Designing a minibinder against a flavin reductase family protein

Target, a flavin reductase family protein (possibly one domain of it): MKKKDEVSAFSYLDETIQRLSEPGLLLVSGNMKRANVMTIGWGLLGIFWSKPFFVVAVRPSRYTHKFIEKTRDFTVNVPGRGMEETVAYCGTVSGRDRDKFEERGLTMLPSRRVSSPIIEECIINYECRVAYKTIVNIEELSSSILSLCYPYGDYHTLYFGEILTVHADEKLK
Starting binder, a 67-residue minibinder: MEEFQPRTEVLEALPGDLLLVRATQQDGVFFYVLRNGEALAAADSADDLREALERALREVERDDRAR

Every structure and every effect described here comes from computed models and their interface scores; nothing was measured in the laboratory.

The target's binding site mixes greasy and charged surface. Tyr152 offers a broad aromatic face, with Leu148, Cys149 and Pro151 nearby. Around them lie three positive residues, Arg59, Arg62 and Arg96, two negative ones, Asp97 and Asp154, and the polar or aromatic Trp42, Ser61, Ser94 and His156.

The starting binder covers this site mainly with its strands and the loops between them. Its Ala23, Tyr32, Leu34 and Ala39 rest against the target's Tyr152, while Thr8 hydrogen-bonds to it. Binder Asp27 pairs with target Arg59, and binder Asp48, on a helix, pairs with target Arg96. In a loop, binder Asp44 makes a cluster of hydrogen bonds around target Ser61, Tyr63 and Ser94. Each mutant below is compared with the incumbent, the best design so far, which at first is the starting binder.

1. The first mutation is Leu34Ile, on the binder's third strand. Leu34 lies against the target's Tyr152. The change is predicted to be neutral, so the incumbent stays. Ile34 keeps the same contact with Tyr152, as might be expected from two greasy side chains of equal size.

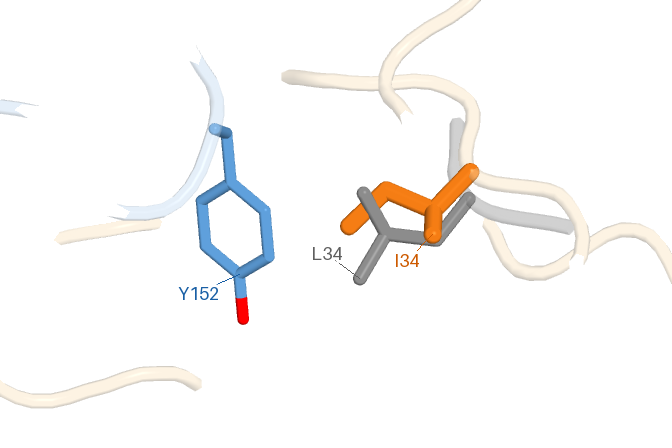
Close-up of Leu34Ile, with the old side chain in gray, the new one in orange and the target's Tyr152 in blue. Dashes in these pictures mark polar contacts in a single prediction; the text goes by what most predictions agree on, which may be fewer bonds.

2. The next mutant combines Thr8Leu and Asp44Asn. Thr8, on the first strand, touches target Tyr152 and hydrogen-bonds to it. Asp44 shares a backbone-to-backbone hydrogen bond with target Ser61, and its side chain hydrogen-bonds to the backbone of Tyr63 and to Ser94. Together the mutations are predicted to be deleterious, and neither is kept. Leu8 still touches Tyr152 but has no hydrogen bond to it, and Asn44 keeps only light contacts in its pocket. The lost polar contacts probably matter, though the pair cannot show which position costs more.

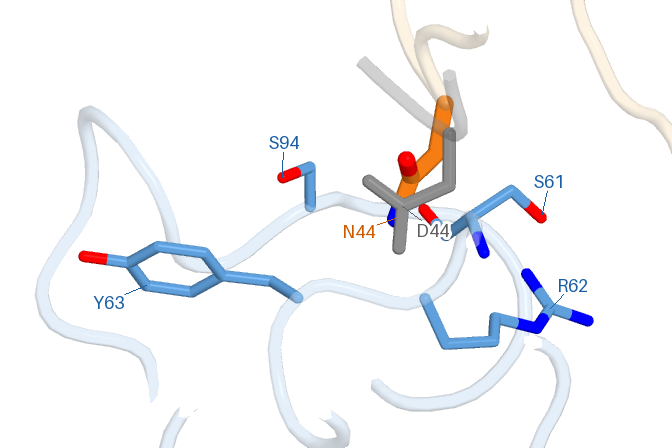
Close-up of Asp44Asn beside the target's Ser61, Arg62, Tyr63 and Ser94.

3. This mutant carries Phe4Lys + Phe30Tyr. Phe4, in a loop near the start of the binder, has no lasting contact with the target. Phe30, on the third strand, lies against target Arg59 and Arg62. The pair is predicted to improve binding, and both mutations are carried into the new incumbent. Tyr30 keeps its place against the two arginines and adds hydrogen bonds to both, while Lys4 only grazes Leu148. The hydroxyl of tyrosine plausibly helps beside these polar side chains, but the share owed to Lys4 is unknown.

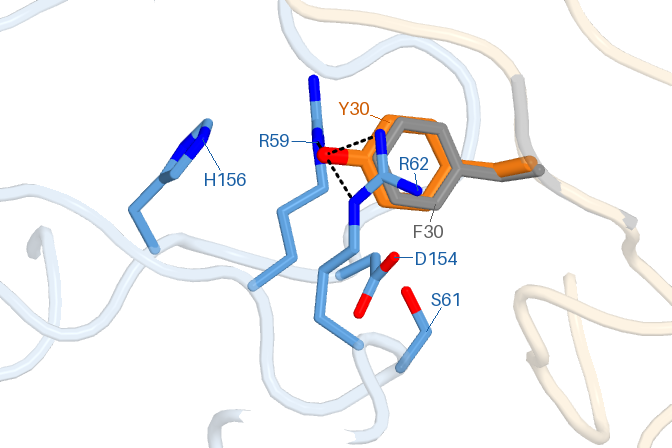
Close-up of Phe30Tyr with the target's Arg59, Ser61, Arg62, Asp154 and His156.

4. Here the mutations are Tyr30Trp + Asp48Tyr. Tyr30 contacts and hydrogen-bonds to target Arg59 and Arg62; Asp48 forms a salt bridge with target Arg96. The double mutant is predicted to bind far more weakly, and the incumbent stands. Trp30 still covers Arg59 and Arg62 and also reaches Ser61, but the hydrogen bonds are gone. Tyr48 touches Arg96 without the salt bridge, which binder Asp44 now makes instead. Either mutation could be responsible for the loss.

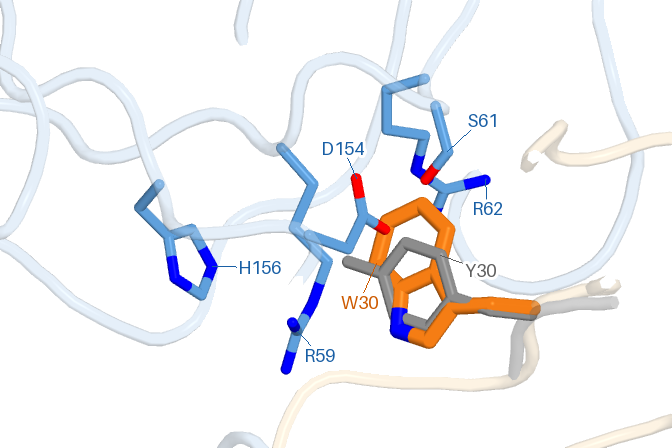
Close-up of Tyr30Trp, from the double mutant with Asp48Tyr, near the target's Arg59, Ser61, Arg62, Asp154 and His156.

5. Lys4Arg + Ala42Met comes next. Lys4 brushes target Leu148, and Ala42, on the fourth strand, makes slight contact with target Ser61 and Asp154. The pair is predicted to impair binding and is dropped. Arg4 has no lasting contact, whereas Met42 makes fuller contact with Ser61 and Asp154. More contact is not a gain here, perhaps because a greasy side chain is poorly matched to a polar serine and a charged aspartate.

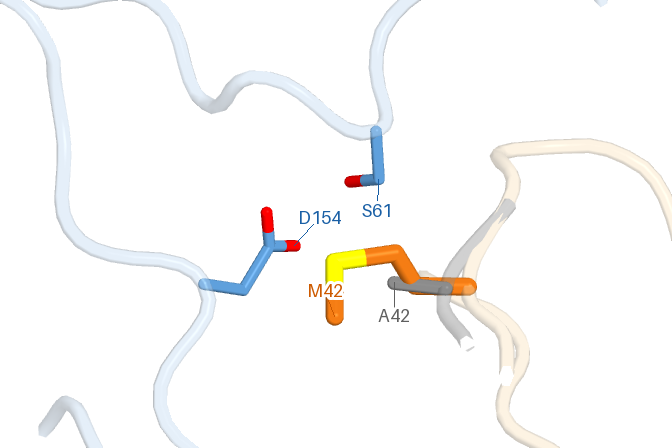
Close-up of Ala42Met and the target's Ser61 and Asp154.

6. Tyr30Trp now appears on its own. As before, the incumbent's Tyr30 lies against target Arg59 and Arg62 and hydrogen-bonds to both. This single mutation is predicted to be strongly deleterious, and Tyr30 remains. The model does not place the mutant reliably, so its contacts cannot explain the result. Since phenylalanine and tyrosine were both modelled in place here, the greater bulk of tryptophan is a reasonable suspect.

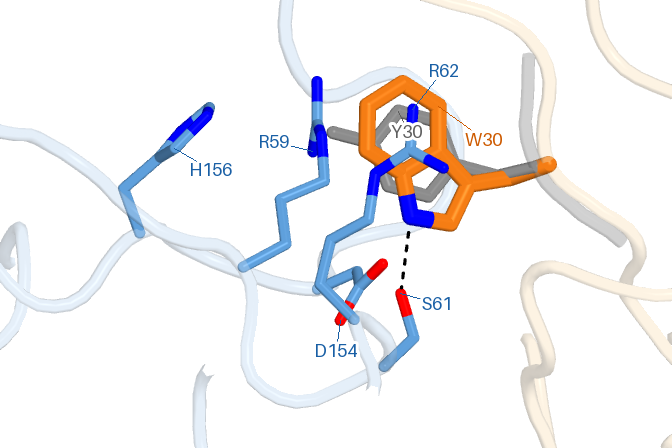
Close-up of the single mutation Tyr30Trp by the target's Arg59, Ser61, Arg62, Asp154 and His156.

7. This mutant joins Ala23Phe and Tyr32Arg, on neighboring strands. Ala23 rests on target Tyr152. Tyr32 touches both Tyr152 and Asp154 and hydrogen-bonds to Asp154. Binding is predicted to weaken severely, and neither mutation is retained. No dependable position emerges for either new side chain. Arginine has a charge that could suit Asp154, but it lacks tyrosine's aromatic ring, and phenylalanine is much larger than alanine; the effects cannot be separated.

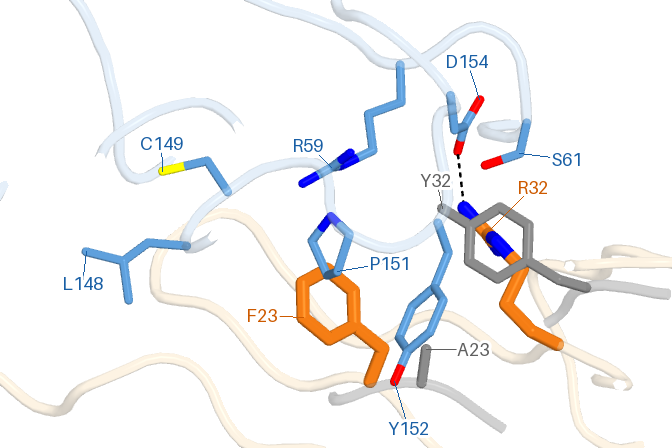
Close-up of Tyr32Arg and Ala23Phe around the target's Arg59, Ser61, Leu148, Cys149, Pro151, Tyr152 and Asp154.

8. Ala46Tyr + Asp48Gln alters the binder's helix. Ala46 has no lasting contact with the target, while Asp48 makes its salt bridge with target Arg96. The prediction is neutral, and the incumbent is unchanged. Tyr46 also finds no steady partner. Gln48 still touches Arg96, and binder Asp44 takes over the salt bridge, which may offset the charge lost at position 48.

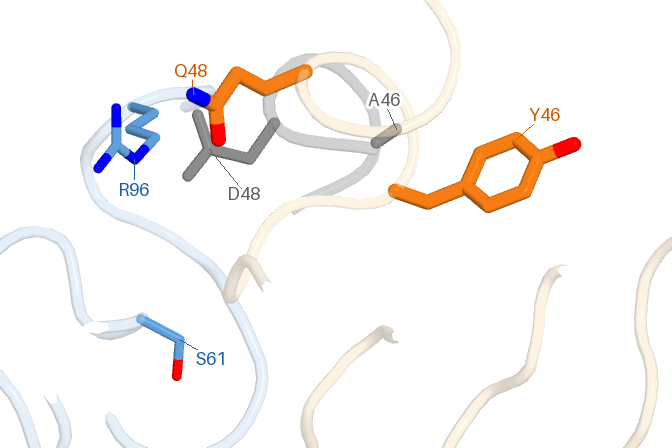
Close-up of Asp48Gln and Ala46Tyr near the target's Ser61 and Arg96.

9. Asp27Ile changes a loop residue. Asp27 contacts target Trp42, forms a salt bridge with Arg59 and hydrogen-bonds to His156. The mutation is predicted to bind more weakly and is not adopted. Ile27 sits against target Thr39 instead, and binder residues 23, 25 and 26 lose contacts with Tyr152, Pro151 and Leu148. An uncharged, greasy side chain cannot replace the charge pairing with Arg59, which likely contributes to the loss.

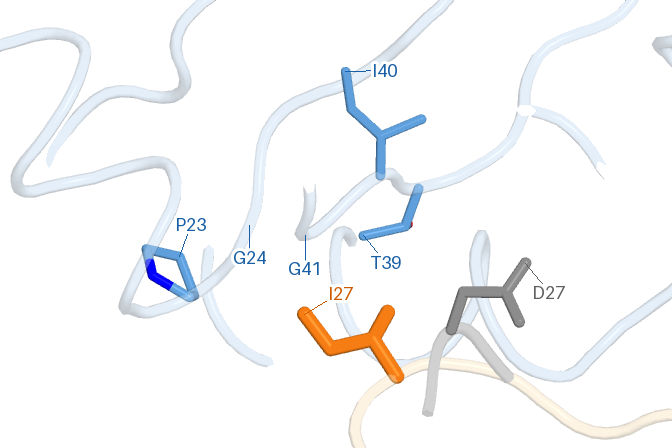
Close-up of Asp27Ile, with the old binder laid onto the new pose and the target's Pro23, Gly24, Thr39, Ile40 and Gly41 drawn.

10. Asp27Ser tests a small polar side chain in the same place, again replacing the contacts with Trp42, Arg59 and His156. It is predicted to impair binding greatly, so Asp27 stays. Ser27 has only faint contacts, among them Thr39, Ile40 and Arg62. Binder Val29 gains a backbone-to-backbone hydrogen bond with target Gly91, but this does not rescue the design. Polarity alone appears insufficient where the aspartate's negative charge is missing.

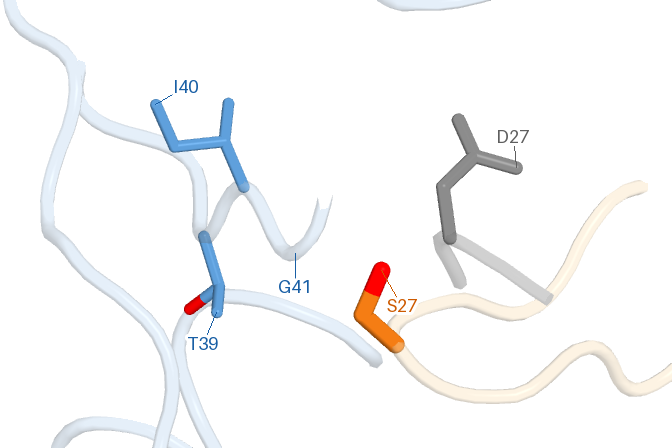
Close-up of Asp27Ser, with the old binder laid onto the new pose and the target's Thr39, Ile40 and Gly41 drawn.

11. Asp27Leu + Gly37Val pairs that loop position with another. Asp27 has the contacts already described, and Gly37 lightly touches target Tyr152. The mutant is predicted to be highly deleterious, and the incumbent holds. Neither new residue has a trustworthy position in the model. Losing the charge at 27 fits the result, but Gly37Val may also contribute.

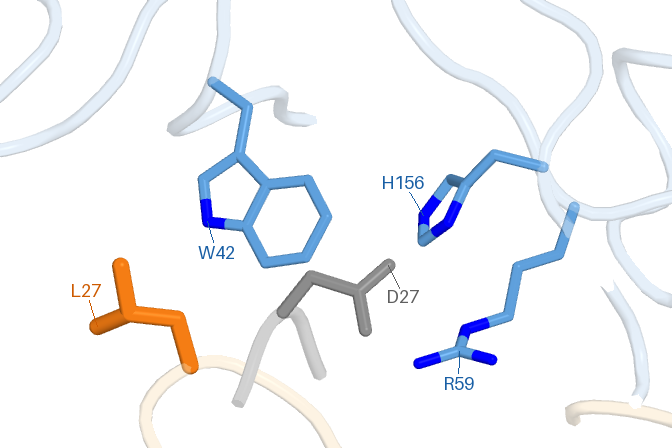
Close-up of Asp27Leu, laid onto the earlier design's pose, with the target's Trp42, Arg59 and His156.

12. The mutations here are Ala39Ile + Asp44Glu. Ala39, on the fourth strand, rests against target Tyr152. Asp44 holds its hydrogen bonds with Ser61, the backbone of Tyr63 and Ser94. The pair is predicted to weaken binding and is set aside. Ile39 touches Asp154 as well as Tyr152. Glu44 keeps the bond to Ser94 and reaches Arg96, but loses those to Ser61 and Tyr63. Glutamate has the same charge as aspartate, so its extra length may be what disturbs this network, although Ala39Ile could share the blame.

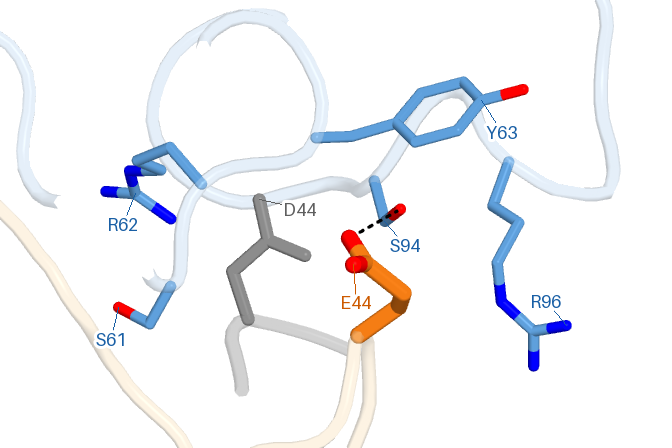
Close-up of Asp44Glu among the target's Ser61, Arg62, Tyr63, Ser94 and Arg96.

13. Asp48Glu lengthens the helix residue that forms a salt bridge with target Arg96. Its effect is predicted to be neutral, and Asp48 is kept. Glu48 maintains both the contact and the salt bridge, as its matching negative charge would suggest.

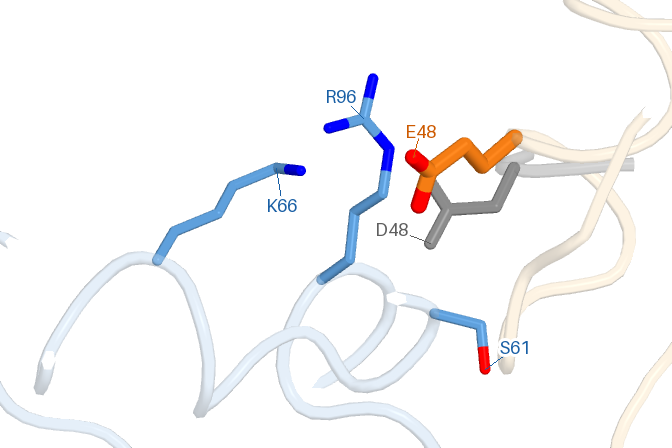
Close-up of Asp48Glu with the target's Ser61, Lys66 and Arg96.

14. Ala43Ser lies at the end of the fourth strand, where Ala43 has a slight contact with target Ser61. The mutation is predicted to strengthen binding and joins the incumbent. Ser43 lightly touches both Ser61 and Arg96. Nearby, binder Asp44 gains a salt bridge with Arg96, and Ser45 comes to rest against the same arginine. A small polar side chain plausibly suits these surroundings. The new salt bridge is unlikely to be the whole story, because it also formed in the neutral Ala46Tyr + Asp48Gln mutant.

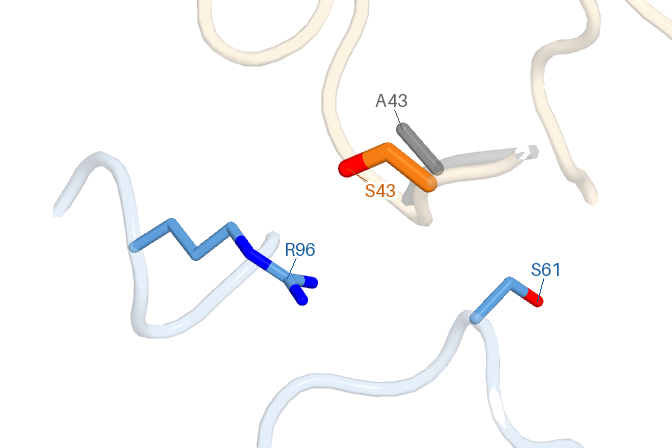
Close-up of Ala43Ser and the target's Ser61 and Arg96.

15. Tyr32Asp returns to the third strand, where Tyr32 covers target Tyr152 and Asp154 and hydrogen-bonds to Asp154. The mutation is predicted to be severely deleterious, leaving the incumbent in place. Asp32 touches only Tyr152. The loss of the aromatic ring is a likely cause, and a second negative charge near Asp154 would not help.

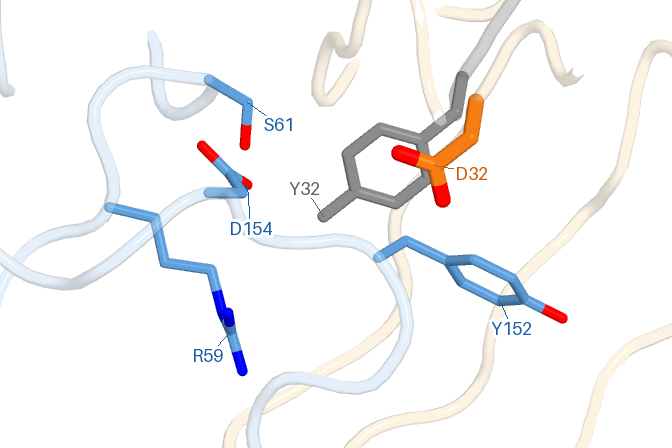
Close-up of Tyr32Asp near the target's Arg59, Ser61, Tyr152 and Asp154.

16. Val21Ile enlarges a side chain on the second strand that has no steady contact with the target. It is predicted to be beneficial and is carried forward. Ile21 now rests against target Tyr152, while Thr8 gives up its packing there but keeps its hydrogen bond. The slightly larger greasy side chain probably adds useful contact with the tyrosine's ring.

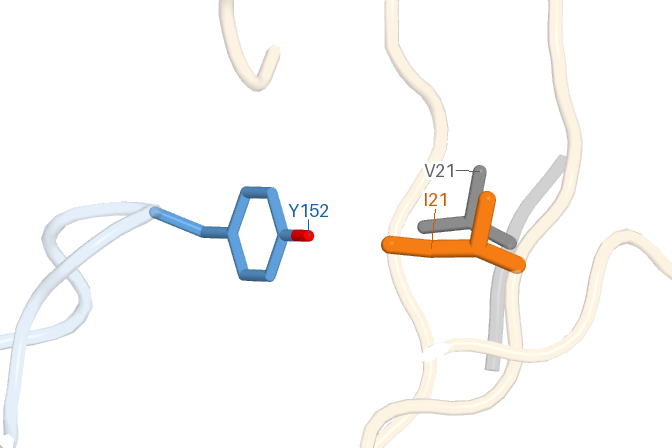
Close-up of Val21Ile and the target's Tyr152.

The best design therefore combines Phe4Lys, Val21Ile, Phe30Tyr and Ala43Ser, and is predicted to bind much more tightly than the starting binder.

Final binder: MEEKQPRTEVLEALPGDLLLIRATQQDGVYFYVLRNGEALAASDSADDLREALERALREVERDDRAR

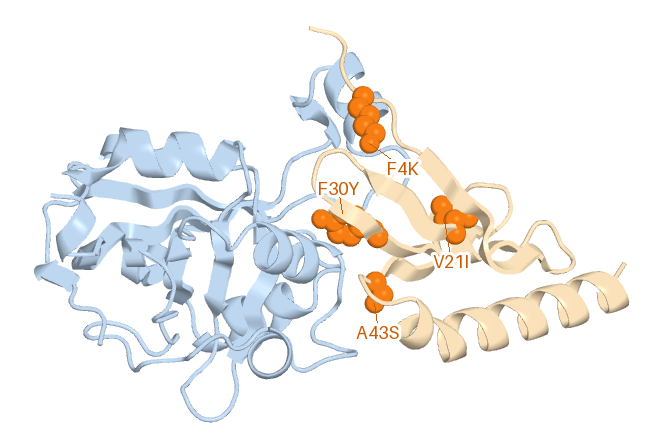
The whole final complex, with the target in pale blue, the binder in pale orange and the side chains that differ from the start as orange spheres.

What this target wants from a binder

The predictions favor a greasy patch over target Tyr152, edged by well-placed charges. Position 21 benefits from isoleucine, and position 34 accepts leucine or isoleucine. Position 32 favors tyrosine, which both covers Tyr152 and hydrogen-bonds to Asp154; aspartate fares badly there, as does arginine in a mutant that also changed Ala23.

At position 30, facing Arg59 and Arg62, the predictions favor tyrosine, with the caution that it arrived together with Phe4Lys. Tryptophan is best avoided. Position 27 calls for aspartate: isoleucine and serine each weaken predicted binding, and leucine does too alongside Gly37Val.

Position 44 also seems to want aspartate, whose charge and length fit its hydrogen-bond network. Asparagine and glutamate both appear in weaker mutants, though each came with a second mutation. Position 48 is more forgiving. Aspartate and glutamate are equivalent there, and glutamine is tolerated alongside Ala46Tyr, perhaps because Asp44 can also pair with Arg96.

Near Ser61 and Arg96, a small polar serine at position 43 is favored. Methionine at position 42 is a doubtful choice, since it was tried only with Lys4Arg. Overall, the predictions favor keeping the charged anchors and making modest improvements around them, rather than adding bulk for the sake of contact.